The target is the protein ApaG from Deinococcus radiodurans, and the binder is an antibody Fv.

Target sequence: MTSSPDITVSVQVHHLPAQSTPQRQLFAYFITIENNTDDSWKLLSRHWTITSGDGQQFTVEGEGVVGEQPLLAPGAQYTYNSFVTVDALPGRMEGHYVMGDAWGQTAQVPIPPFRLDIAPESGERLLN

Starting design: VH: QVQLVQSGAEVKKPGSSVKVSCKASGGTSTRYWIHWVRQAPGQGLEYLGYIYPSDGGANYNEKFKGRVTITADKSTSTAYMELSSLRSEDTAVYYCAREEYKDEEFTLEYWGQGTMVTVSS VL: DVVMTQSPLSLPVTLGQPASISCRSSQSPTLLSLLADYYWFQQRPGQSPRRLIYKVSIRASGVPDRFSGSGSGTDFTLKISRVEAEDVGVYYCMQDLVLLLTFGQGTKLEIK

The two are predicted to dock like this:
Amino acid sequence: MTSSPDITVSVQVHHLPAQSTPQRQLFAYFITIENNTDDSWKLLSRHWTITSGDGQQFTVEGEGVVGEQPLLAPGAQYTYNSFVTVDALPGRMEGHYVMGDAWGQTAQVPIPPFRLDIAPESGERLLN
Amino acid sequence: QVQLVQSGAEVKKPGSSVKVSCKASGGTSTRYWIHWVRQAPGQGLEYLGYIYPSDGGANYNEKFKGRVTITADKSTSTAYMELSSLRSEDTAVYYCAREEYKDEEFTLEYWGQGTMVTVSS
Amino acid sequence: DVVMTQSPLSLPVTLGQPASISCRSSQSPTLLSLLADYYWFQQRPGQSPRRLIYKVSIRASGVPDRFSGSGSGTDFTLKISRVEAEDVGVYYCMQDLVLLLTFGQGTKLEIK
């Protein structure tokens, strides 16, 4: 009952310098969710904790993602993208999805924490 | 609900400048951008640029670089677009539009009523 | 530079009949192009643009369900299932590439 289903989340992150200023750094992130179970799972809600480089922390919660609550059949993938701004670098995002199956059971599916930073060759390695 | 109210119509001579205002009322977010778009008579919509009022950062369509200045006054919730060295082809209705960042997404929804600028010799 | 191309540019329609407007983006397929958002606006005579559709297919609040949007890649369509007299105006598609707006030429819808 408490074990997580085999649903994996991967994240790809990109800095958007043309739309950023030193005081407002914009990133796009792409999320891929894979249902590796034998059951269908519906993405019900998202839960984020966002940490700015100055230590300020924000939470974001809501139904679905990008206006949808996708139903992932066994073996299916779902990809979407969204945006985040932070006032200072480096930032960090982490959280989970709440997913529901056909029997009304829910599970929290963790999202791998990821860094919001300009470039690794000159960047701070804060997550190691 | 957000409402965007623009300044009144203007008649200008070639070579002069015009400054159009866009005042916002309503809305609770500080994470928004004001875009400026124009429409020449009988023509389509043409993009000029935006401002982020919270930090004053502006970005311009390359076609108007050097002639357009976009500014904002946070205390009055007003954005401004100034176009210099006016030509007859700058005759158009000028619109402001508001794009908000909400729920991890950008969404453009609200438009001003438009400001007619006529450039004639 | 991105160009949004609409077809047709003039669309006379009999009241009560369906209407369809196409839009194509010249956006090159790149990673950045996946961040683009696609809108449809209605501009009634003498009025400012009104948002109908955003994110390709999501109907804005207060927009009648006879309006629908669809599309993928670089091709997008606005459909009106049954045209009403109040639908007269010009319809614009728009690409929003992370605060960079590009408009189609517009399609003038008229009742014939």
């Amino acid at each position: 009952m408490t074990s997580s289903p085999d649903i994996t989340v991967s994240v790809q992150v990109h800095h958007l310098p043309a739309q950023s200023t030193p005081q407002r750094q914009l990133f796009a992130y792409f999320i891929t969710i894979e249902n590796n179970t034998d059951d269908s799972w519906k993405l019900l809600s998202r839960h984020w904790t966002i940490t700015s480089g100055d230590g300020q922390q924000f939470t974001v919660e809501g139904e679905g993602v990008v206006g949808e609550q996708p139903l992932l059949a066994p073996g299916a993938q779902y990809t979407y993208n969204s945006f985040v701004t932070v006032d200072a670098l480096p930032g960090r995002m982490e959280g989970h999805y709440v997913m529901g199956d056909a029997w009304g059971q829910t599970a929290q599916v963790p999202i791998p924490p990821f860094r919001l930073d300009i470039a690794p060759e000159s960047g701070e390695r804060l997550l190691n | 609900q957000v409402q965007l109210v623009q300044s009144g119509a203007e008649v200008k001579k070639p070579g002069s400048s015009v400054k159009v205002s866009c005042k916002a009322s309503g809305g609770t977010s500080t994470r928004y951008w004001i875009h400026w778009v124009r429409q020449a008579p009988g023509q389509g919509l043409e993009y000029l640029g935006y401002i982020y009022p919270s930090d004053g950062g502006a970005n311009y369509n390359e076609k108007f670089k050097g002639r357009v200045t976009i500014t904002a006054d946070k205390s009055t919730s007003t954005a401004y677009m100034e176009l210099s060295s006016l030509r007859s082809e700058d005759t158009a209705v000028y619109y402001c539009a508001r794009e908000e960042y909400k729920d991890e997404e950008f969404t453009l929804e609200y438009w001003g009523q438009g400001t007619m600028v006529t450039v004639s010799s | 530079d991105v160009v949004m191309t609409q077809s047709p540019l003039s669309l006379p329609v009999t009241l009560g009949q369906p209407a369809s407007i196409s839009c194509r983006s010249s956006q090159s397929p790149t990673l950045l192009s996946l961040l683009a958002d696609y809108y449809w606006f209605q501009q009634r005579p003498g009025q400012s643009p009104r948002r109908l559709i955003y994110k390709v297919s999501i109907r804005a609040s207060g927009v009648p369900d006879r309006f629908s949007g669809s599309g993928s890649g670089t091709d997008f369509t606005l459909k009106i299932s049954r045209v009403e007299a109040e639908d007269v105006g010009v319809y614009y598609c728009m690409q929003d590439l992370v605060l960079l707006l590009t408009f189609g030429q517009g399609t003038k819808l008229e009742i014939k």

The site is a set of strands carrying Phe30, Arg46, Phe83 and Thr85, bordered by loops holding Gln19, Arg24 and Val66. Binder residues are labelled heavy or light, and unlabelled residues belong to the target. Numbering runs sequentially along each chain. All structures and outcomes here come from computation, and none was measured. Each trial is compared with the parent sequence, the best design up to that point.

## Trial 1

Heavy Arg31→Leu and heavy Tyr101→Thr replace hydrogen-bond partners of Thr85 and the Phe83 backbone, while light Leu34→Phe and light Leu35→Arg replace two leucines resting on Phe30. Predicted binding is far weaker. No reliable pose emerges, so the cause is uncertain, though a charged arginine may suit the hydrophobic Phe30 and Phe83 patch poorly.

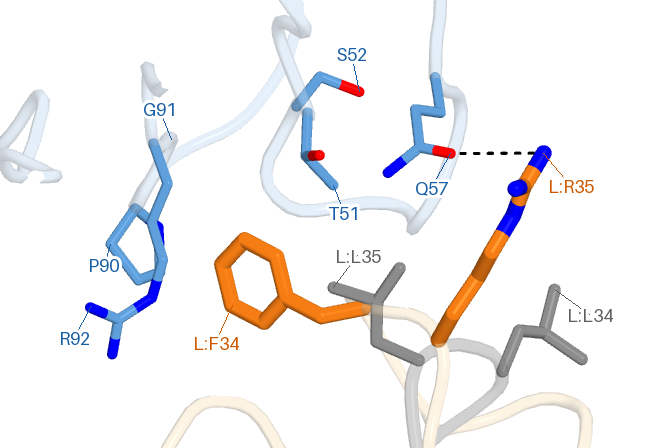
Light Leu34→Phe and light Leu35→Arg with Thr51, Gln57 and Arg92, the old binder overlaid on the new pose, with old side chains gray, new ones orange and target residues blue. In every panel, a dashed line is a polar contact in that particular model; the discussion ignores those that don't recur across predictions.

## Trial 2

The substitutions are heavy Asn59→Met, heavy Phe106→Leu and light Leu35→His. The asparagine bonds to the Ala18 backbone, and the other two original residues lie against Phe83. Together they are expected to hurt. The pose shifts, and although the histidine keeps its neighbours and bonds to Asn81, the methionine only grazes Gln19 and the leucine Leu26. Losing aromatic cover on Phe83 may contribute.

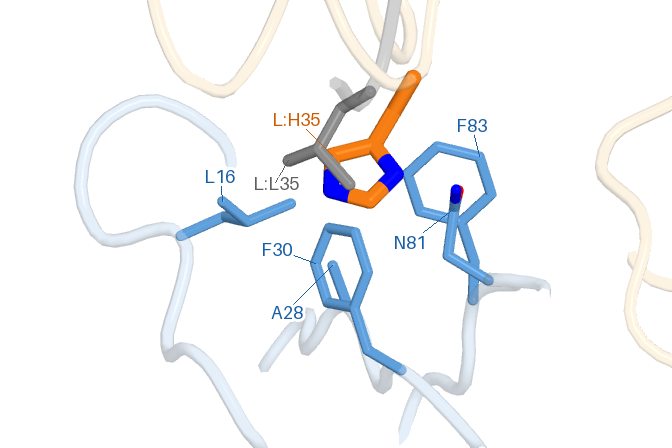
Light Leu35→His with Ala28, Phe30, Asn81 and Phe83.

## Trial 3

Heavy Glu104→Leu replaces a side chain that pairs with Arg46 and bonds to Tyr29 and Trp48. Heavy Pro53→Ile and light Val56→Thr alter positions without steady target contact. Predicted binding is about the same, and the parent sequence stays. The leucine meets Trp48 and Val60 and keeps the backbone bond to Phe83, so hydrophobic contact may offset the lost polar bonds.

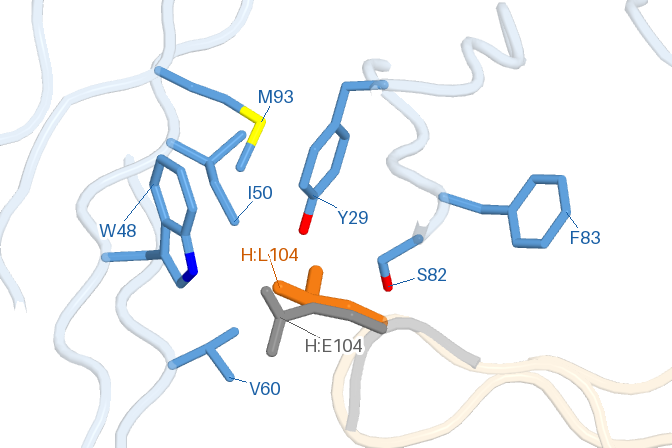
Heavy Glu104→Leu with Tyr29, Trp48, Val60 and Phe83.

## Trial 4

Heavy Trp33→Glu removes a ring lying against Arg24, and heavy Tyr50→Ile removes one that skims Ala18 and Gln19. The pair is expected to hurt greatly, and the binder finds no dependable placement. A possible charge pair with Arg24 apparently cannot make up for the two rings, which may also support the binding loops.

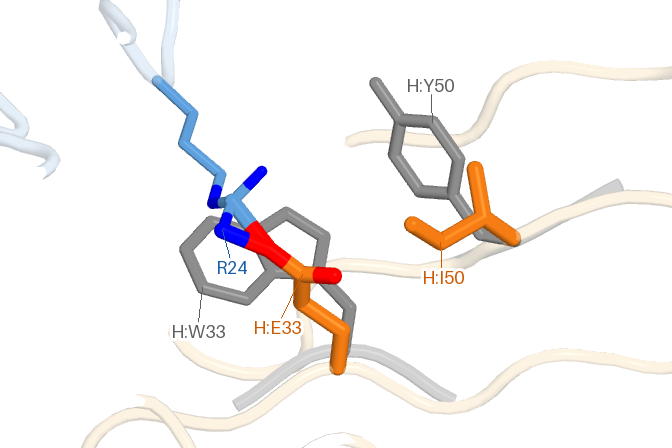
Heavy Trp33→Glu and heavy Tyr50→Ile with Arg24, the old binder overlaid on the new pose.

## Trial 5

Heavy Glu104→Leu again replaces a partner of Arg46, and light Val98→Leu enlarges a residue touching Leu16, Gln19 and Phe83. Heavy Glu109→Arg and light Ala60→Asp lie outside the contacts. Predicted binding is weaker. Heavy Leu104 sits much as before, but light Leu98 lacks the backbone bond to Gln19. Since the former was tolerated in trial 3, that lost bond or the other charge changes seem likelier causes.

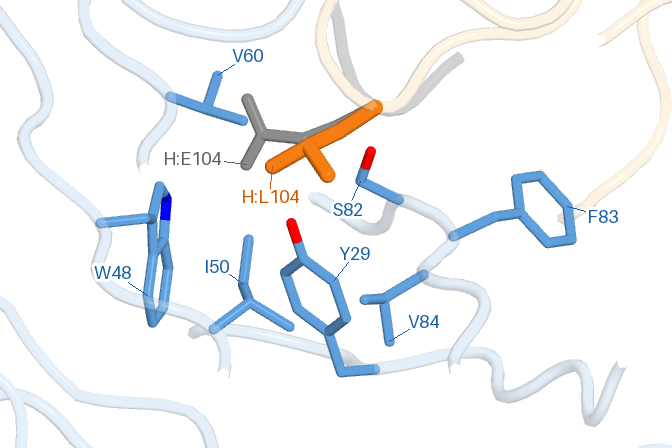
Heavy Glu104→Leu with Trp48, Val60, Ser82 and Val84.

## Trial 6

Heavy Arg31→Ile and heavy Glu104→Leu replace polar partners of Thr85 and Arg46, while light Leu31→Pro and light Leu34→Gly replace leucines on Phe30. Predicted binding is much weaker, with no trustworthy pose to inspect. Proline and glycine together could reshape light CDR1 as well as strip away hydrophobic surface.

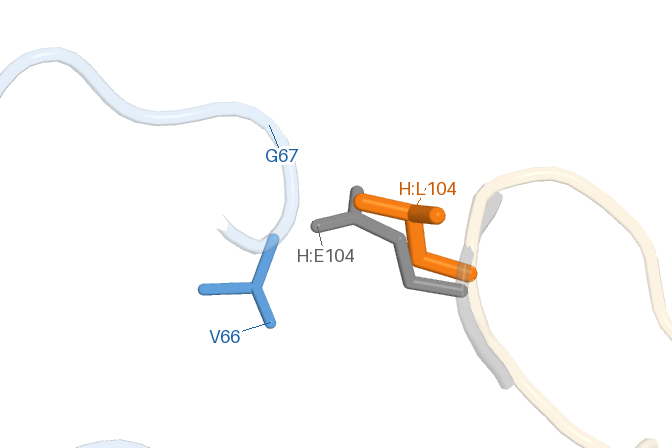
Heavy Glu104→Leu with Val66 and Gly67, the old binder overlaid on the new pose.

## Trial 7

Heavy Tyr101→Asp takes a ring off Phe83 and Val84, and heavy Asp103→Gly removes a salt bridge to Arg46. Predicted binding is essentially unchanged, so neither is kept. The new aspartate bonds to Thr85, and heavy Arg31 pairs with Asp87. These gains plausibly balance the losses, which include backbone bonds to Phe83 and Gln19.

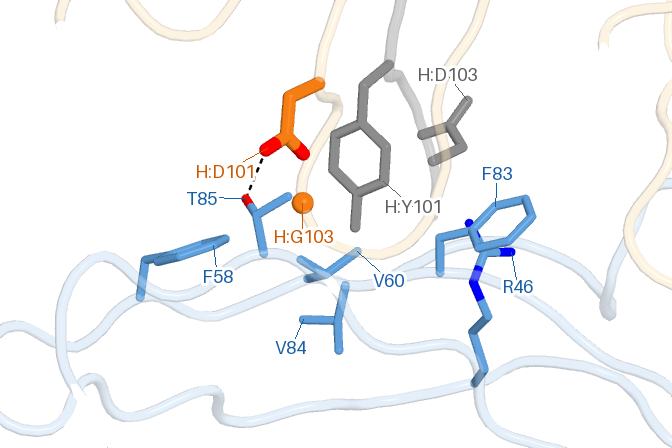
Heavy Tyr101→Asp and heavy Asp103→Gly with Arg46, Phe83 and Thr85.

## Trial 8

Heavy Lys102→Arg changes a residue with no steady contact, and light Leu34→Lys changes one on Phe30. Predicted binding is stronger, and both enter the parent sequence. The lysine still lies on Phe30 and the arginine has no steady partner, so the contacts do not explain the gain.

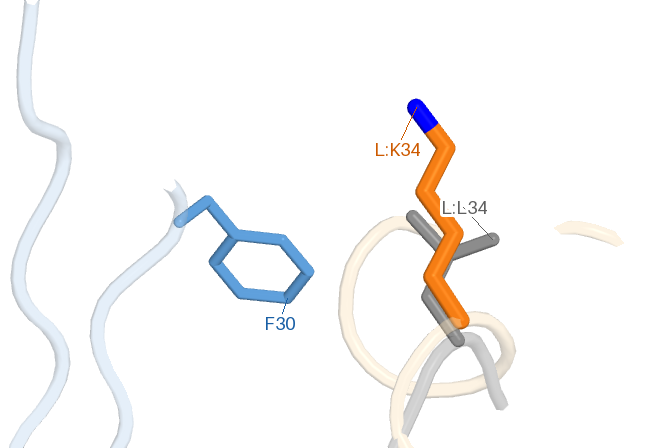
Light Leu34→Lys with Phe30.

## Trial 9

Heavy Tyr101→Asp replaces the ring on Phe83 and Val84, alongside heavy Ala58→Thr and light Leu100→Phe at noncontacting positions. Predicted binding is probably weaker. The Thr85 bond and Asp87 salt bridge reappear, but heavy Trp33 leaves Arg24, heavy Asp103 loses Arg46, and heavy Glu104 loses its backbone bond to Phe83. The losses may outweigh the gains.

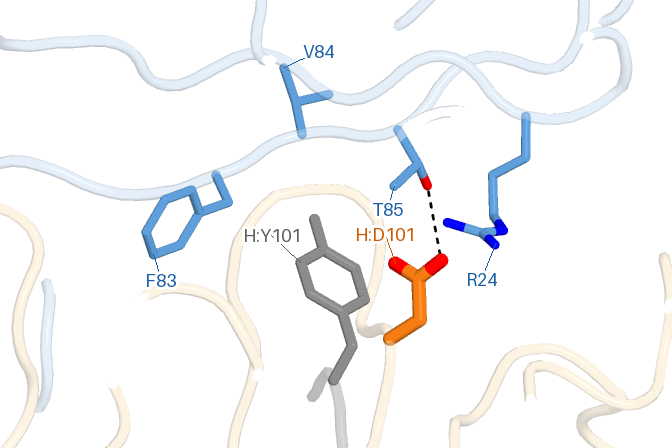
Heavy Tyr101→Asp with Arg24, Phe83, Val84 and Thr85.

## Trial 10

Heavy Tyr101→Asp removes the same ring, now with light Lys34→Leu at Phe30. This is expected to hurt. In a shifted pose, the aspartate bonds to Thr85 and the leucine backbone to Asn81. Heavy Asp55 loses its Thr21 bond, however, and heavy Arg31 approaches Arg24, where like charges probably repel.

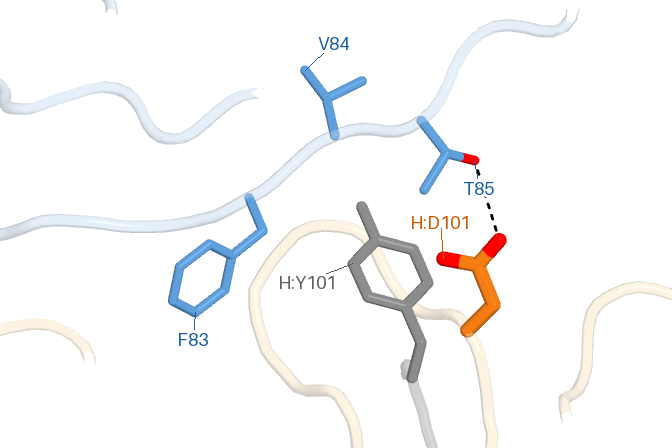
Heavy Tyr101→Asp with Phe83, Val84 and Thr85.

## Trial 11

Heavy Tyr101→Asp, heavy Asp103→Gly and light Lys34→Leu alter contacts with Phe83, Arg46 and Phe30, respectively. The set is expected to hurt, though with some doubt. Bonds form to Thr85, Asn81 and Asp87, while the glycine makes only faint contact. These may not repay the lost Arg46 bridge and the bonds to the Phe83 and Val66 backbones.

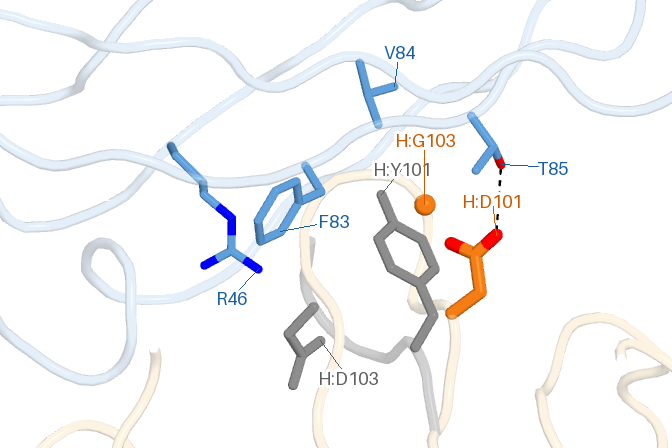
Heavy Tyr101→Asp and heavy Asp103→Gly with Arg46, Val84 and Thr85.

## Trial 12

Heavy Asp103→Gly gives up its Arg46 salt bridge, light Lys34→Leu restores leucine at Phe30, and light Leu100→Phe changes a noncontacting residue. Predicted binding is stronger, and all three are carried forward. The glycine just brushes Arg46, the leucine stays on Phe30, and heavy Asn59 regains its Ala18 backbone bond. That salt bridge appears dispensable. The loops may settle better, but no single substitution can be credited.

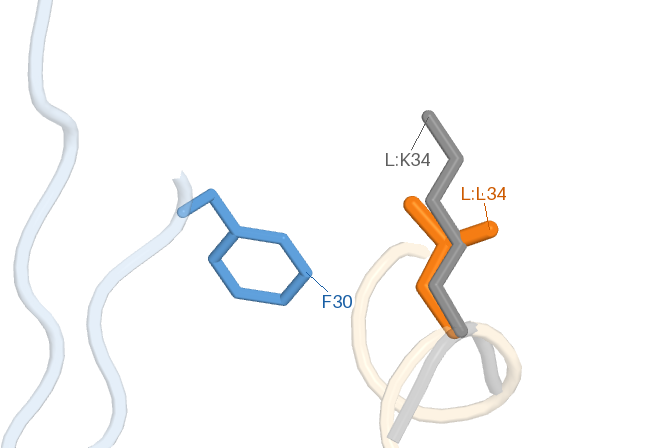
Light Lys34→Leu with Phe30.

## Trial 13

Heavy Tyr101→Asp replaces the ring on Phe83, joined by heavy Glu99→Val, heavy Glu100→Asp and light Val56→Thr, where there are no steady contacts. The set is expected to help slightly and joins the parent sequence. The pose shifts: heavy Asp101 and heavy Trp33 meet Thr85, heavy Arg31 pairs with Asp87, and light Leu31 leaves His14 and Phe30. Given its earlier showings, heavy Asp101 seems to depend on context, perhaps benefiting from removal of the nearby acid at heavy position 99.

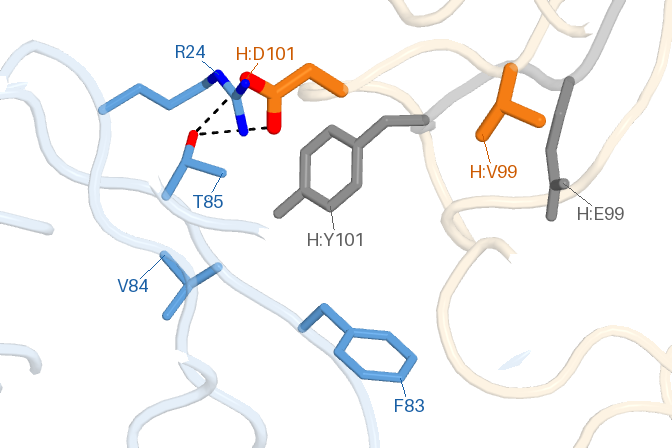
Heavy Tyr101→Asp and heavy Glu99→Val with Arg24, Phe83 and Thr85.

## Trial 14

Heavy Gly57→Leu adds bulk near Thr21, light Lys55→Trp replaces a contact with Val66, and light Val98→Met one with Gln19 and Phe83. Predicted binding is weaker. The leucine meets Thr21 and the tryptophan extends to Gly67, while the methionine trades Phe83 for Leu16. Heavy Arg102 also loses Phe58 and light Ile58 loses Glu68, suggesting that the extra bulk displaces existing contacts.

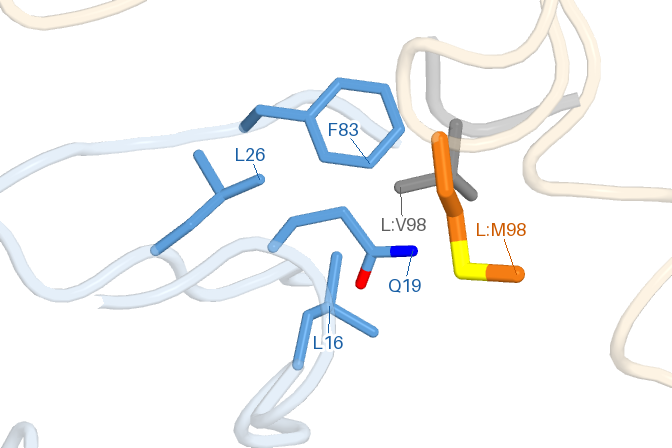
Light Val98→Met with Leu16, Gln19 and Phe83.

## Trial 15

Heavy Asp101→Tyr replaces a Thr85 partner, and light Leu31→Pro a residue grazing Leu127. Light Ile58→Asn alters contact with Gly67 and Glu68, and light Val98→Leu with Gln19 and Phe83. The combination is expected to hurt badly. The tyrosine reaches Val84 and the Thr85 backbone, but the proline and asparagine hardly engage, the leucine lacks the Gln19 bond, and the Asp87 salt bridge disappears. Several losses probably add up.

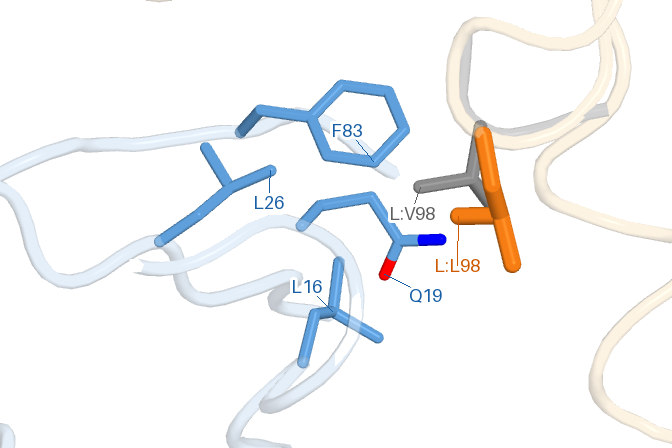
Light Val98→Leu with Leu16, Gln19 and Phe83.

## Trial 16

Heavy Phe106→Trp enlarges the ring on Phe83. Heavy Glu105→Leu, light Lys55→Met and light Ile58→Gln change residues along the Val66 to Glu68 loop. Predicted binding is far weaker. The tryptophan spreads across Leu26 and Phe83 to Thr85, and the glutamine bonds to the Gly67 backbone, while heavy Arg102 leaves Phe58 and light Leu99 leaves Gln19. These contacts do not account for so large a drop.

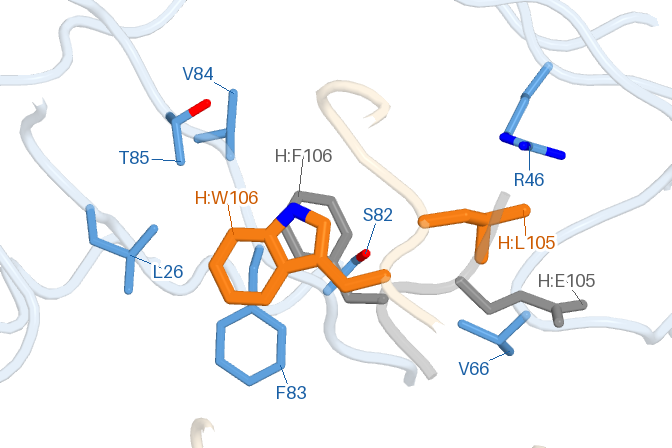
Heavy Phe106→Trp and heavy Glu105→Leu with Leu26, Arg46, Val66 and Phe83.

## Trial 17

Heavy Trp33→Thr removes a ring on Thr85, heavy Asp55→Thr replaces the partner of Thr21 and Arg24, and light Leu99→Lys changes a contact with Gln19. Predicted binding is much weaker, and no pose is convincing. Losing both the ring and the Arg24 salt bridge is a plausible cause, though the added lysine could also matter.

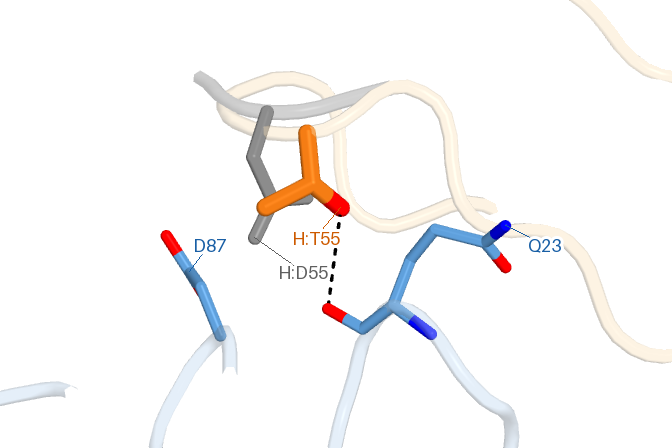
Heavy Asp55→Thr with Gln23 and Asp87, the old binder overlaid on the new pose.

## The resulting design

The best design is that of trial 13, with predicted binding far stronger than at the start and a confidently modelled interface. Its heavy chain carries Glu99→Val, Glu100→Asp, Tyr101→Asp, Lys102→Arg and Asp103→Gly, and its light chain carries Val56→Thr and Leu100→Phe.

Final sequence: VH: QVQLVQSGAEVKKPGSSVKVSCKASGGTSTRYWIHWVRQAPGQGLEYLGYIYPSDGGANYNEKFKGRVTITADKSTSTAYMELSSLRSEDTAVYYCARVDDRGEEFTLEYWGQGTMVTVSS VL: DVVMTQSPLSLPVTLGQPASISCRSSQSPTLLSLLADYYWFQQRPGQSPRRLIYKTSIRASGVPDRFSGSGSGTDFTLKISRVEAEDVGVYYCMQDLVLFLTFGQGTKLEIK

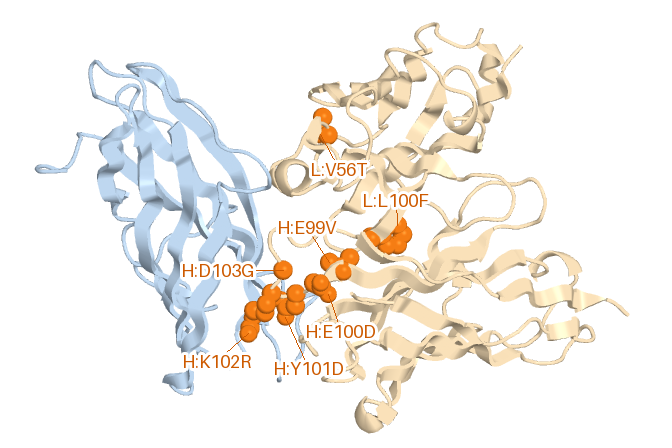
The whole final complex, with the target pale blue, the binder pale orange and side chains that differ from the start as orange spheres.

## What this target wants

The predictions favor a hydrophobic centre over Ala28, Phe30 and Phe83, supplied by light Leu35, heavy Phe106 and a compact light Val98, whose backbone also bonds to Gln19. Light position 34 accepts leucine or lysine, both offering an aliphatic stretch to Phe30. Light Lys55 and light Ile58 cover the Val66 to Glu68 loop.

Around this centre, they favor rings at heavy Trp33 and heavy Tyr52, a hydrogen bond from heavy Asn59 to Ala18, and complementary charges: heavy Asp55 with Arg24, heavy Arg31 with Asp87, and heavy Glu104 with Arg46, although leucine can be tolerated there. In heavy CDR3, the favored combination has heavy Arg102 against Phe58, heavy Gly103 and heavy Asp101 at Thr85, but the aspartate is no dependable gain in other settings.

The predictions disfavor sets that remove heavy Trp33, enlarge light Val98, resize heavy Phe106, make light Leu35 or light Ile58 polar, or put proline at light position 31. Each of these came with other substitutions, so the individual warnings remain inferences.